Edits to an antibody Fv against a bacteriocin immunity protein

Target, the bacteriocin immunity protein of Companilactobacillus sp.: MNDNNQEINQLLDLLGQTYSDPQVQRNPSLKNLLQTVAADLEQSKDIELIINKYFKSLSLADSLSQSSTLNKLIVTLKNHSS

Starting heavy and light chains, each numbered sequentially: VH: EVKLHQSGAELVNPGASVKISCKAPGYIFSDFATEWVKQRPGHGLEWIGEIIVGNGRTNYNEKFKDKATFTADTSSNTAYMQLSSLTSDDSAVYYCAKFYHVYWGQGTTVTVSS VL: DIELTQSPSSMYASLGERVTITCKASQDIDGLLNWFQQKPGKSPKTLIYHADNLKDGVPSRFSGSGSGQDYSLIISSLEFEDMGIYYCLQNNDFTTTFGGGTKLELK

Predicted complex (target, then binder):
Amino acid sequence: MNDNNQEINQLLDLLGQTYSDPQVQRNPSLKNLLQTVAADLEQSKDIELIINKYFKSLSLADSLSQSSTLNKLIVTLKNHSS
Amino acid sequence: EVKLHQSGAELVNPGASVKISCKAPGYIFSDFATEWVKQRPGHGLEWIGEIIVGNGRTNYNEKFKDKATFTADTSSNTAYMQLSSLTSDDSAVYYCAKFYHVYWGQGTTVTVSS
Amino acid sequence: DIELTQSPSSMYASLGERVTITCKASQDIDGLLNWFQQKPGKSPKTLIYHADNLKDGVPSRFSGSGSGQDYSLIISSLEFEDMGIYYCLQNNDFTTTFGGGTKLELK
Repeated sequence: MNDNNQEINQLLDLLGQTYSDPQVQRNPSLKNLLQTVAADLEQSKDIELIINKYFKSLSLADSLSQSSTLNKLIVTLKNHSS
Repeated sequence: EVKLHQSGAELVNPGASVKISCKAPGYIFSDFATEWVKQRPGHGLEWIGEIIVGNGRTNYNEKFKDKATFTADTSSNTAYMQLSSLTSDDSAVYYCAKFYHVYWGQGTTVTVSS
Repeated sequence: DIELTQSPSSMYASLGERVTITCKASQDIDGLLNWFQQKPGKSPKTLIYHADNLKDGVPSRFSGSGSGQDYSLIISSLEFEDMGIYYCLQNNDFTTTFGGGTKLELK
């Protein structure tokens, strides 16, 4: 329970770092997607739900971007065991 | 839970300025934008712009760039909007919001006296 | 800017009725559309985010659907407390825009 909240907060931090990345900021649909992911994670407190709903869209954006923070976010989500 | 708290109602003279605050709890939200919205009866809702409290980056609706100025205080996780050269058209309820308007503040009524 | 066109602009409905409100975007917004309710003198309350995610604390009779340019808010069985104005909003470009609203009144 406390470990899950810590993991959620760490992921919210990474989402914020990704959102504020200049490469991401020039892409309105990506920045707004990232805000939506953060809102859904904060409300649901369920990382598996986030992966099921958003991983494919985020991965596509990562393959098209030069953002190292987005890539780090994708790797982090991928390594969260499912 | 995220709850946004705005400063109280303002009654101001034409030509004056007013500064509205919006405080978000929780440090982790400083990297996401705080959005500002104007609402007048019969005019719908208008997006004024946004600021990222954590780094001060701003984005203004062109319509409001000469009216609104955003600032922030990262230590208190507080965003500010200053409205300048007030006229009766600036009388409205002003809202802040975060996470693509998922969370809203309670609103700040600004009344510009005649 | 992306224009959002809500339909209808106002409507009357009976308790227990299924209500559908639509929002059409001038271009594809990739599901980045929120729905919120506002009652007179009150702050907005988000109902649905990212087309179909129900915000915590919102009754399950509310749902959202849609993709691309076409989105709907659905109230499966209207209740007295559901009176108010419903808005859509999007931020899939550099400017957030809002629908014109739908005023929902009970018969």

Every binding outcome here comes from scoring the interface of a predicted structure, so neither structures nor outcomes are measured.

1. What happens on changing light lysine 55 to serine, when the lysine, in CDR-L2, rests against target Gln43? Computed binding goes down sharply, and the starting design remains the incumbent, the best design so far. The variant cannot be placed reliably on the target. Serine may be too short to support this region, although one packing contact hardly explains so large a loss.

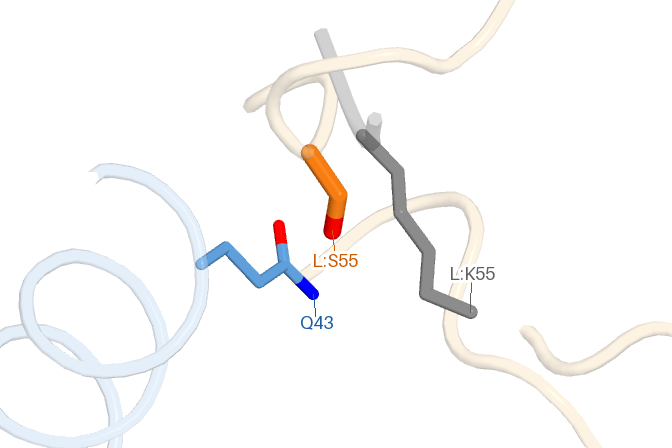
Light lysine 55 to serine beside target Gln43, with the old side chain gray, the new one orange and the target blue. Throughout, dashed lines are the polar contacts of just the one model drawn; the text follows the consensus of the predictions, so the two can differ.

2. Light Asn53, in CDR-L2, hydrogen bonds to target Lys53. What follows from changing light asparagine 53 to serine? Predicted binding is about the same, and the edit is not kept. Serine also hydrogen bonds to target Lys53, which suggests that either small polar side chain can offer the lysine an acceptor.

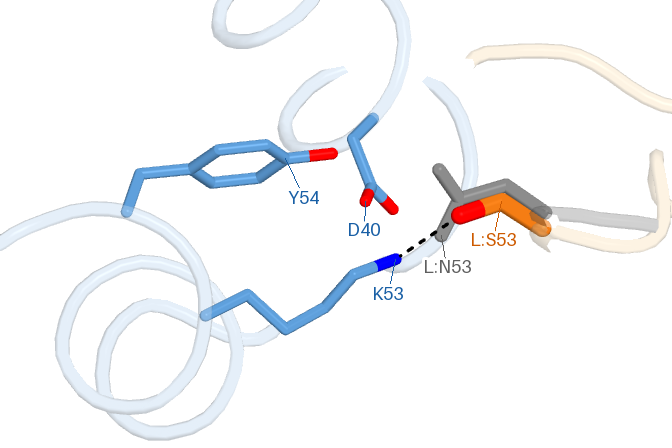
Light asparagine 53 to serine, with target Asp40, Lys53 and Tyr54.

3. What if light asparagine 53 to serine comes with heavy arginine 57 to isoleucine? The asparagine bonds to target Lys53, while the arginine, in CDR-H2, only grazes target Pro22 and Gln25. This pair is predicted to weaken binding and is dropped. Heavy Ile57 settles against target Pro22, but light Ser53 now scarcely reaches target Lys53. CDR-H1 also trades contacts, with heavy Ile28 leaving target Leu12 and heavy Phe29 leaving target Glu42. Since the serine alone is neutral, the isoleucine or the combination is the likely cause.

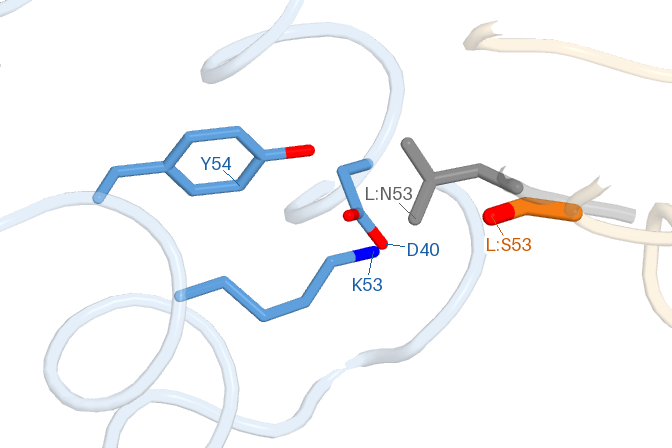
The edit of light asparagine 53 to serine in this pair, near target Asp40, Lys53 and Tyr54.

4. How does the design respond to heavy serine 30 to threonine with light leucine 32 to asparagine? The serine, in CDR-H1, has no lasting target contact, and the leucine, in CDR-L1, lies against target Asn32. Computed binding holds level, so the incumbent stays. Heavy Thr30 likewise finds no steady partner, light Asn32 keeps the leucine's contact, and light Asn92 gains a backbone hydrogen bond to target Asn32. That polar target residue apparently accepts either a polar or a nonpolar neighbor.

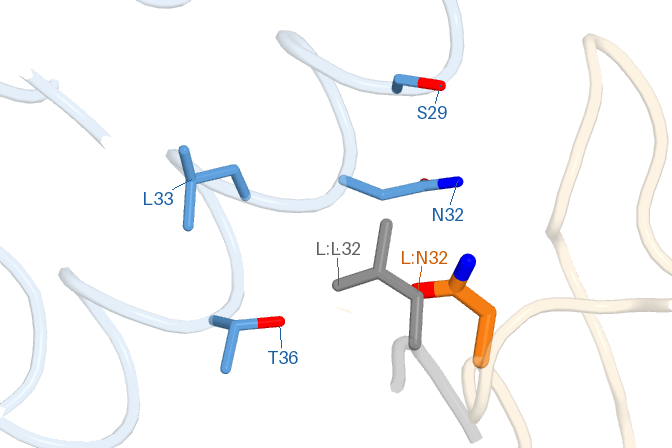
Light leucine 32 to asparagine, with target Ser29, Asn32, Leu33 and Thr36.

5. Heavy Phe29, in CDR-H1, leans on target Glu42, and heavy Asn55, in CDR-H2, just brushes target Ser20. What comes of heavy phenylalanine 29 to leucine with heavy asparagine 55 to aspartate? The result is a predicted loss, and neither edit is kept. The pose shifts, and neither new residue holds a target contact. Hydrogen bonds form to target Gln35 and Tyr19, but CDR-H1 gives up packing on target Leu12, Leu15 and Gly16. The phenylalanine may help seat that loop, though the added negative charge could also be responsible.

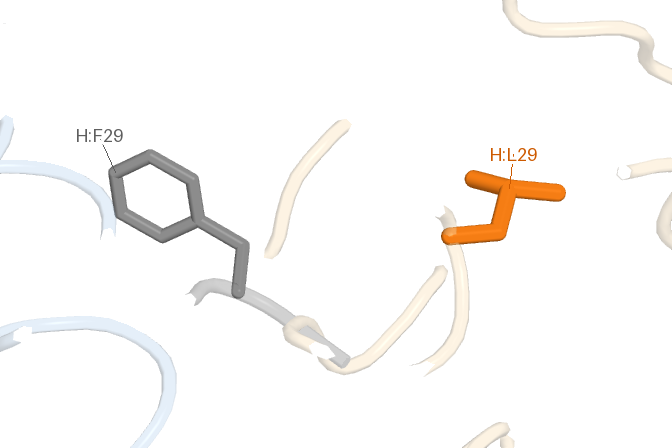
Heavy phenylalanine 29 to leucine, with the old binder laid onto the new pose and no target residue near enough to draw.

6. In CDR-H3, what is the effect of heavy phenylalanine 99 to isoleucine with heavy tyrosine 103 to glutamate? The phenylalanine covers target Ala38 and Ala39, while the tyrosine hydrogen bonds to target Glu42 and touches target Gln43. Together the edits are expected to reduce affinity, and the incumbent stands. Both positions lose steady contact with the target. Glutamate may be repelled by target Glu42, and isoleucine, branched close to the backbone, may fit the alanines poorly, but this variant cannot separate the two effects.

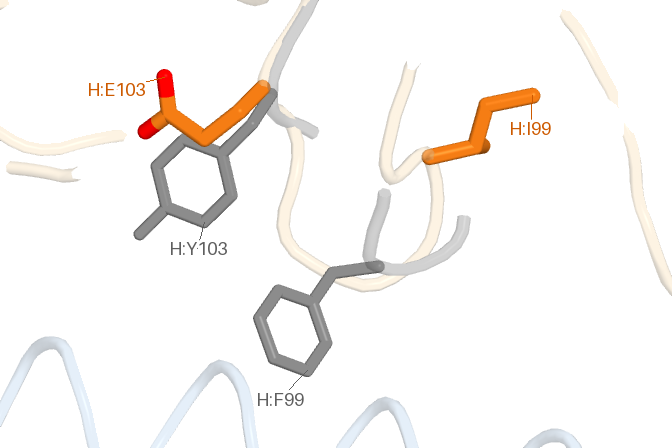
Heavy phenylalanine 99 to isoleucine and heavy tyrosine 103 to glutamate, with the old binder overlaid on the new pose and no target residue in drawing range.

7. Heavy Phe32, in CDR-H1, sits among target Leu15, Gly16, Tyr19, Gln35 and Ala38. How does heavy phenylalanine 32 to valine fare? It brings a large predicted loss and is discarded. No dependable pose emerges. Valine is hydrophobic too, but probably much too small to fill the space the ring occupies between these helical residues.

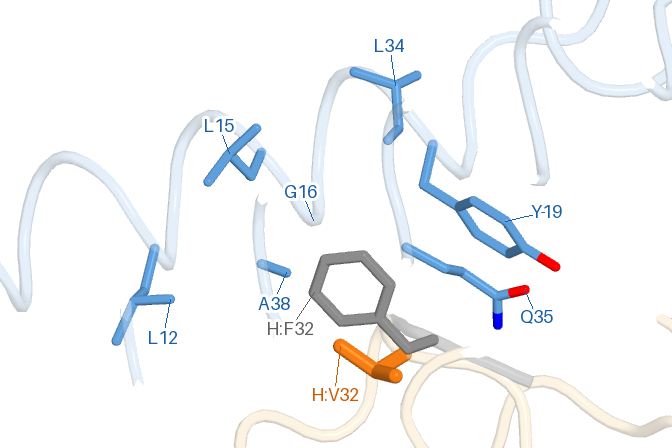
Heavy phenylalanine 32 to valine, among target Leu12, Leu15, Gly16, Tyr19, Leu34, Gln35 and Ala38.

8. What does heavy tyrosine 103 to phenylalanine do, given that the tyrosine bonds to target Glu42 and lies against target Gln43? Computed binding goes down, so tyrosine stays. The new ring makes only glancing contact with target Glu42, and heavy Ile28 comes away from target Leu12, although light Tyr49 and the backbone of light Leu54 gain hydrogen bonds to target Gln43. Because the edit removes only a hydroxyl, that group's hydrogen bonding probably secures the ring at this polar patch.

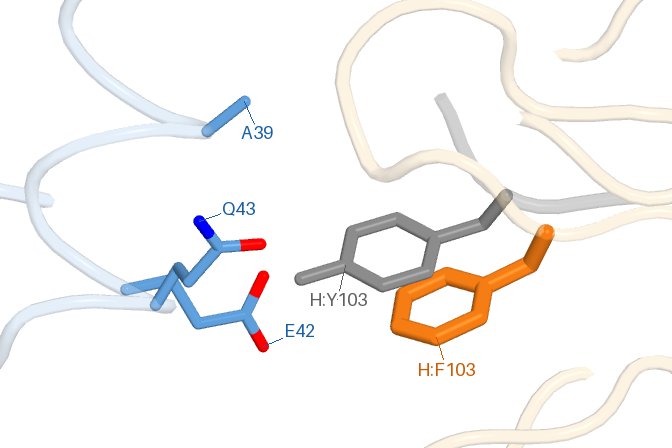
Heavy tyrosine 103 to phenylalanine, with target Ala39, Glu42 and Gln43.

9. What about heavy tyrosine 103 to alanine with light histidine 50 to glutamine? The tyrosine engages target Glu42 and Gln43, and the histidine, in CDR-L2, rests on target Thr36. The variant is predicted to weaken binding and is set aside. Its placement is too uncertain for new contacts to be read. Losing the tyrosine's ring and hydroxyl is a plausible cause, but the glutamine's share is unknown.

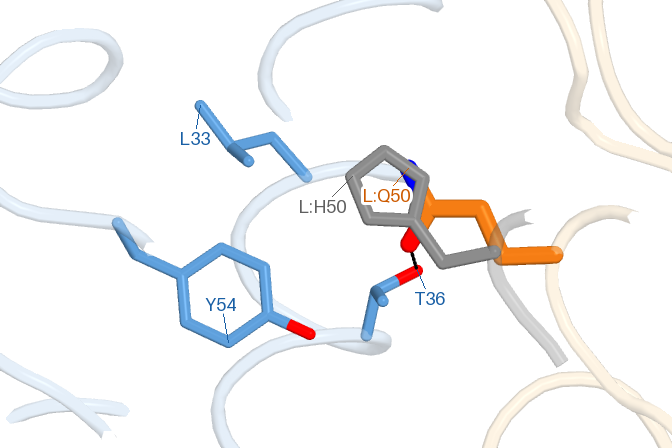
Light histidine 50 to glutamine, with target Leu33, Thr36 and Tyr54.

10. Heavy Phe99 lies over target Ala38 and Ala39. What results from heavy phenylalanine 99 to leucine? Computed binding goes up, and this variant becomes the incumbent. Leucine keeps both alanine contacts, while light Lys55 ceases to pack against target Gln43. A smaller, more flexible hydrophobic side chain may fit the alanines' methyl groups more comfortably than a ring. The earlier isoleucine branches differently and comes with a second edit, so it is not a clean comparison.

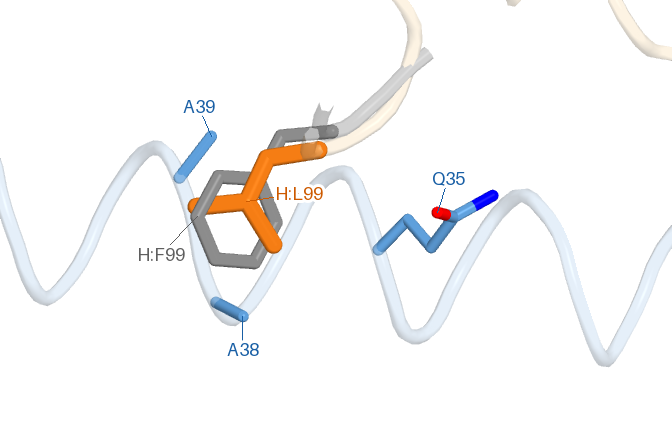
Heavy phenylalanine 99 to leucine, with target Gln35, Ala38 and Ala39.

11. In the incumbent, heavy Tyr100 of CDR-H3 touches target Gln35, and light Gly31 of CDR-L1 has no stable target contact. Where do heavy tyrosine 100 to glycine and light glycine 31 to isoleucine lead? They give a predicted gain, and both are carried forward. Heavy Gly100 hardly meets target Gln35, and light Ile31 has no steady partner on the target. Light Lys55 regains target Gln43, while heavy Tyr103 loses its bond to target Glu42. These contacts do not explain the gain, which might reflect a changed shape in either loop.

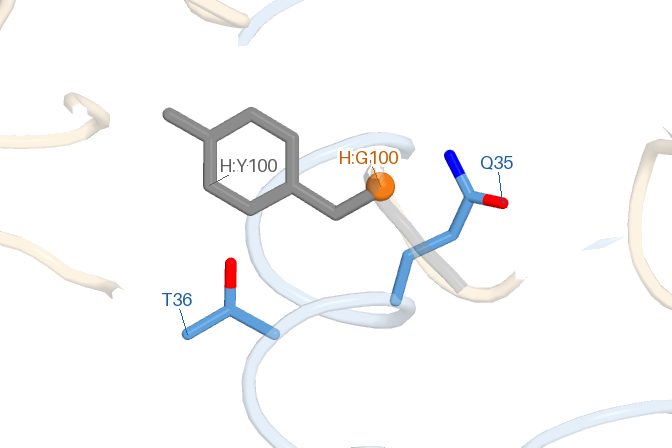
Heavy tyrosine 100 to glycine, with target Gln35 and Thr36.

12. How does heavy valine 102 to arginine play out, where the CDR-H3 valine sits against target Ala39? Expected affinity is essentially unchanged, and valine is retained. Arginine instead packs against and hydrogen bonds to target Thr36. Elsewhere, heavy Tyr103 recovers its bond to target Glu42, while light Tyr49 loses its packing on target Gln43. The new polar contacts may only repay the lost packing and the cost of drawing a charge out of water.

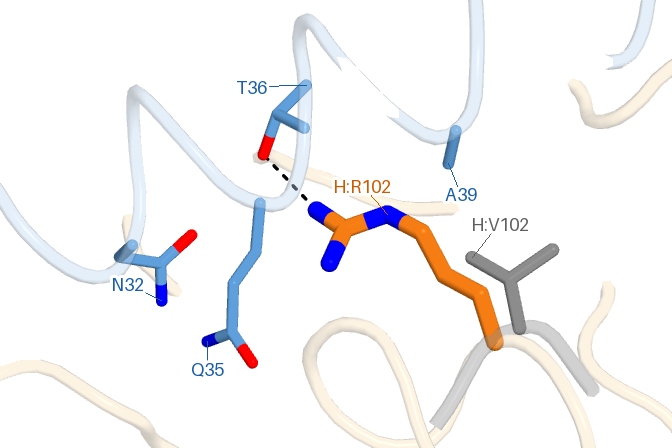
Heavy valine 102 to arginine, with target Asn32, Gln35, Thr36 and Ala39.

13. Light Phe94, in CDR-L3, lies against target Arg26 and Pro28. What happens with light phenylalanine 94 to tyrosine? There is no clear predicted gain or loss, and the incumbent is unchanged. Tyrosine keeps the proline contact and hydrogen bonds to the backbone of target Arg26. Trading packing for a hydrogen bond seems an even exchange while the aromatic ring remains.

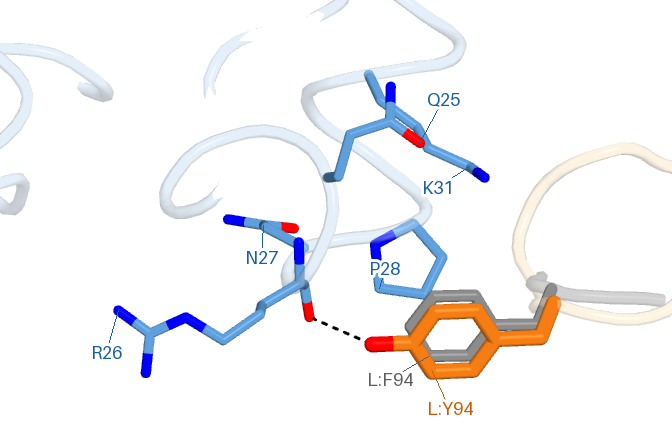
Light phenylalanine 94 to tyrosine, with target Gln25, Arg26, Asn27, Pro28 and Lys31.

14. What follows from heavy tyrosine 103 to leucine with light phenylalanine 94 to leucine? In the incumbent, the tyrosine rests on target Glu42 and hydrogen bonds to target Gln43, and the phenylalanine spans target Arg26 and Pro28. The pair is expected to reduce affinity and is not adopted. Heavy Leu103 makes no lasting contact, and light Leu94 retains only the proline. Heavy Val2 also leaves target Glu42, though heavy Ile52 gains target Ser20. Leucine has less reach than either ring and no hydroxyl, so both edits may contribute.

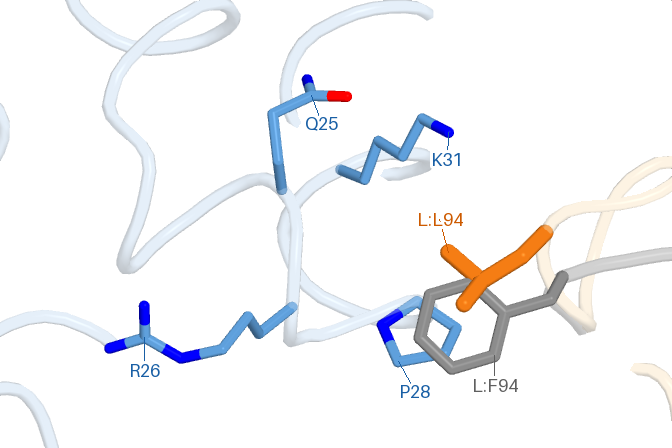
Light phenylalanine 94 to leucine, with target Gln25, Arg26, Pro28 and Lys31.

15. What do heavy aspartate 31 to tyrosine and light asparagine 92 to aspartate do together? Heavy Asp31, in CDR-H1, touches target Gly16 and lies near the similarly charged target Asp13, while light Asn92, in CDR-L3, skims target Pro28 and Ser29. The edits are predicted to strengthen binding, and both enter the incumbent. Heavy Tyr31 covers target Gly16 and Ser20, and light Asp92 hydrogen bonds to target Ser29 through both backbone and side chain. Heavy Ile28 and Phe29 add packing on target Asp13 and Leu12 respectively, though light Leu32 leaves target Asn32. Relief of charge repulsion, broader packing and the new bonds could all help, so neither edit takes sole credit.

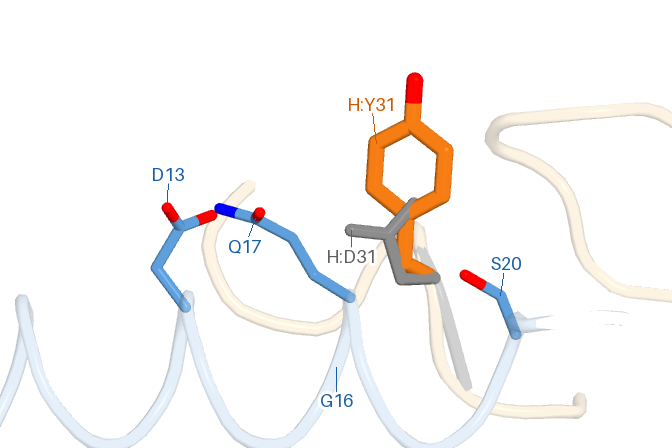
Heavy aspartate 31 to tyrosine, with target Asp13, Gly16, Gln17 and Ser20.

16. Heavy Ile28, in CDR-H1, now contacts target Asn9, Leu12 and Asp13, and light Asn91, in CDR-L3, meets target Asn32 through packing and a backbone hydrogen bond. How do heavy isoleucine 28 to phenylalanine and light asparagine 91 to valine fare? Computed binding goes down, leaving the incumbent in place. Heavy Phe28 has no steady target contact, and light Val91 keeps only the backbone bond. New hydrogen bonds to target Gln35 and Thr36 apparently fail to compensate. The ring may be too bulky for the isoleucine's place, but the valine's lost packing could matter as well.

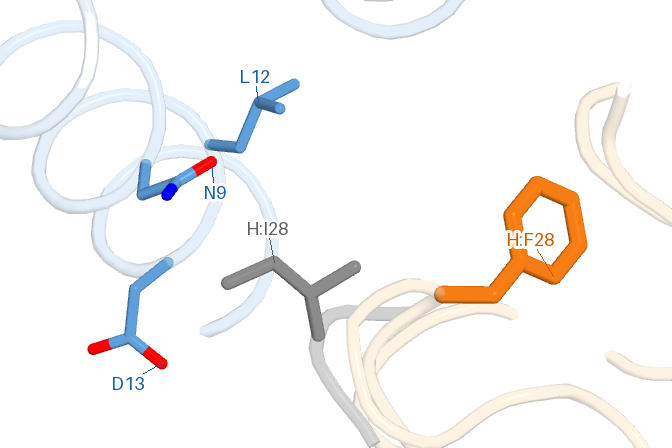
Heavy isoleucine 28 to phenylalanine, with target Asn9, Leu12 and Asp13.

17. What does light phenylalanine 94 to leucine do alone, starting from a ring that lies on target Arg26 and Pro28? A predicted loss follows, and phenylalanine stays. Leucine again reaches the proline but not the arginine. Among other shifts, heavy Gly100 gains a backbone bond to target Gln35, heavy Phe32 loses its packing there, and light Asn53 loses a bond to target Asp40. With tyrosine tolerated and leucine not, this position appears to favor a broad aromatic side chain.

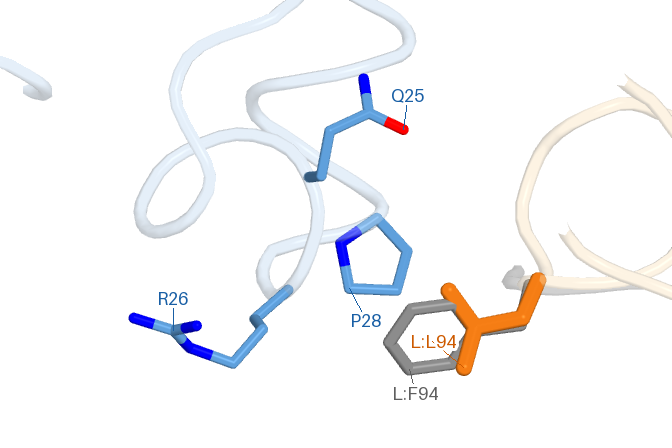
Light phenylalanine 94 to leucine as a single edit, with target Gln25, Arg26 and Pro28.

The best design overall carries heavy Tyr31, Leu99 and Gly100 with light Ile31 and Asp92. It shows a large predicted gain over the start, and its interface is modelled with confidence.

Final heavy and light chains: VH: EVKLHQSGAELVNPGASVKISCKAPGYIFSYFATEWVKQRPGHGLEWIGEIIVGNGRTNYNEKFKDKATFTADTSSNTAYMQLSSLTSDDSAVYYCAKLGHVYWGQGTTVTVSS VL: DIELTQSPSSMYASLGERVTITCKASQDIDILLNWFQQKPGKSPKTLIYHADNLKDGVPSRFSGSGSGQDYSLIISSLEFEDMGIYYCLQNDDFTTTFGGGTKLELK

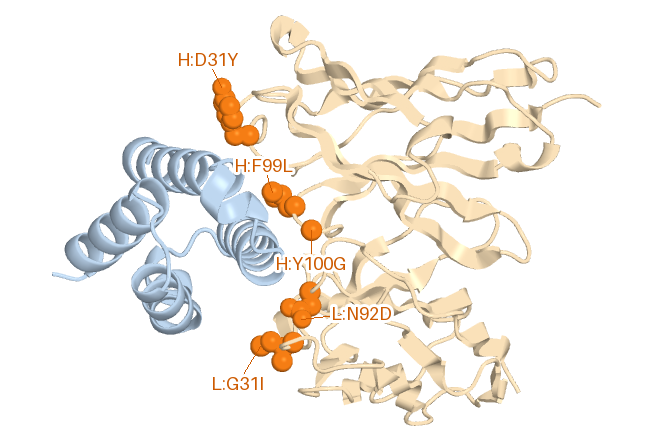
The whole final complex, with the target pale blue, the binder pale orange and side chains that differ from the start as orange spheres.

Against this target, the predictions favor hydrophobic packing from the heavy chain along the helices. Heavy position 32 needs a large side chain such as phenylalanine among target Leu15, Gly16, Tyr19, Gln35 and Ala38, whereas heavy position 99 does better with leucine over target Ala38 and Ala39. Heavy position 103 favors tyrosine, whose hydroxyl can bond near target Glu42 and Gln43. On evidence from paired edits only, the predictions also favor heavy Ile28 and Phe29 near target Leu12, heavy Tyr31 together with light Asp92, and heavy Gly100 together with light Ile31.

From the light chain, they favor an aromatic ring at position 94 against target Arg26 and Pro28, lysine at position 55 beside target Gln43, and a small hydrogen-bonding residue at position 53 facing target Lys53. The salt bridge from heavy Glu50 to target Lys31 and the bond from light Tyr49 to target Asp40 appear in both the starting and final models, though no edit tests them. The changes to avoid, by these predictions, are above all shrinking heavy Phe32 or light Lys55, then removing the hydroxyl of heavy Tyr103 or the ring of light Phe94, and probably placing acidic side chains near target Asp13 or Glu42.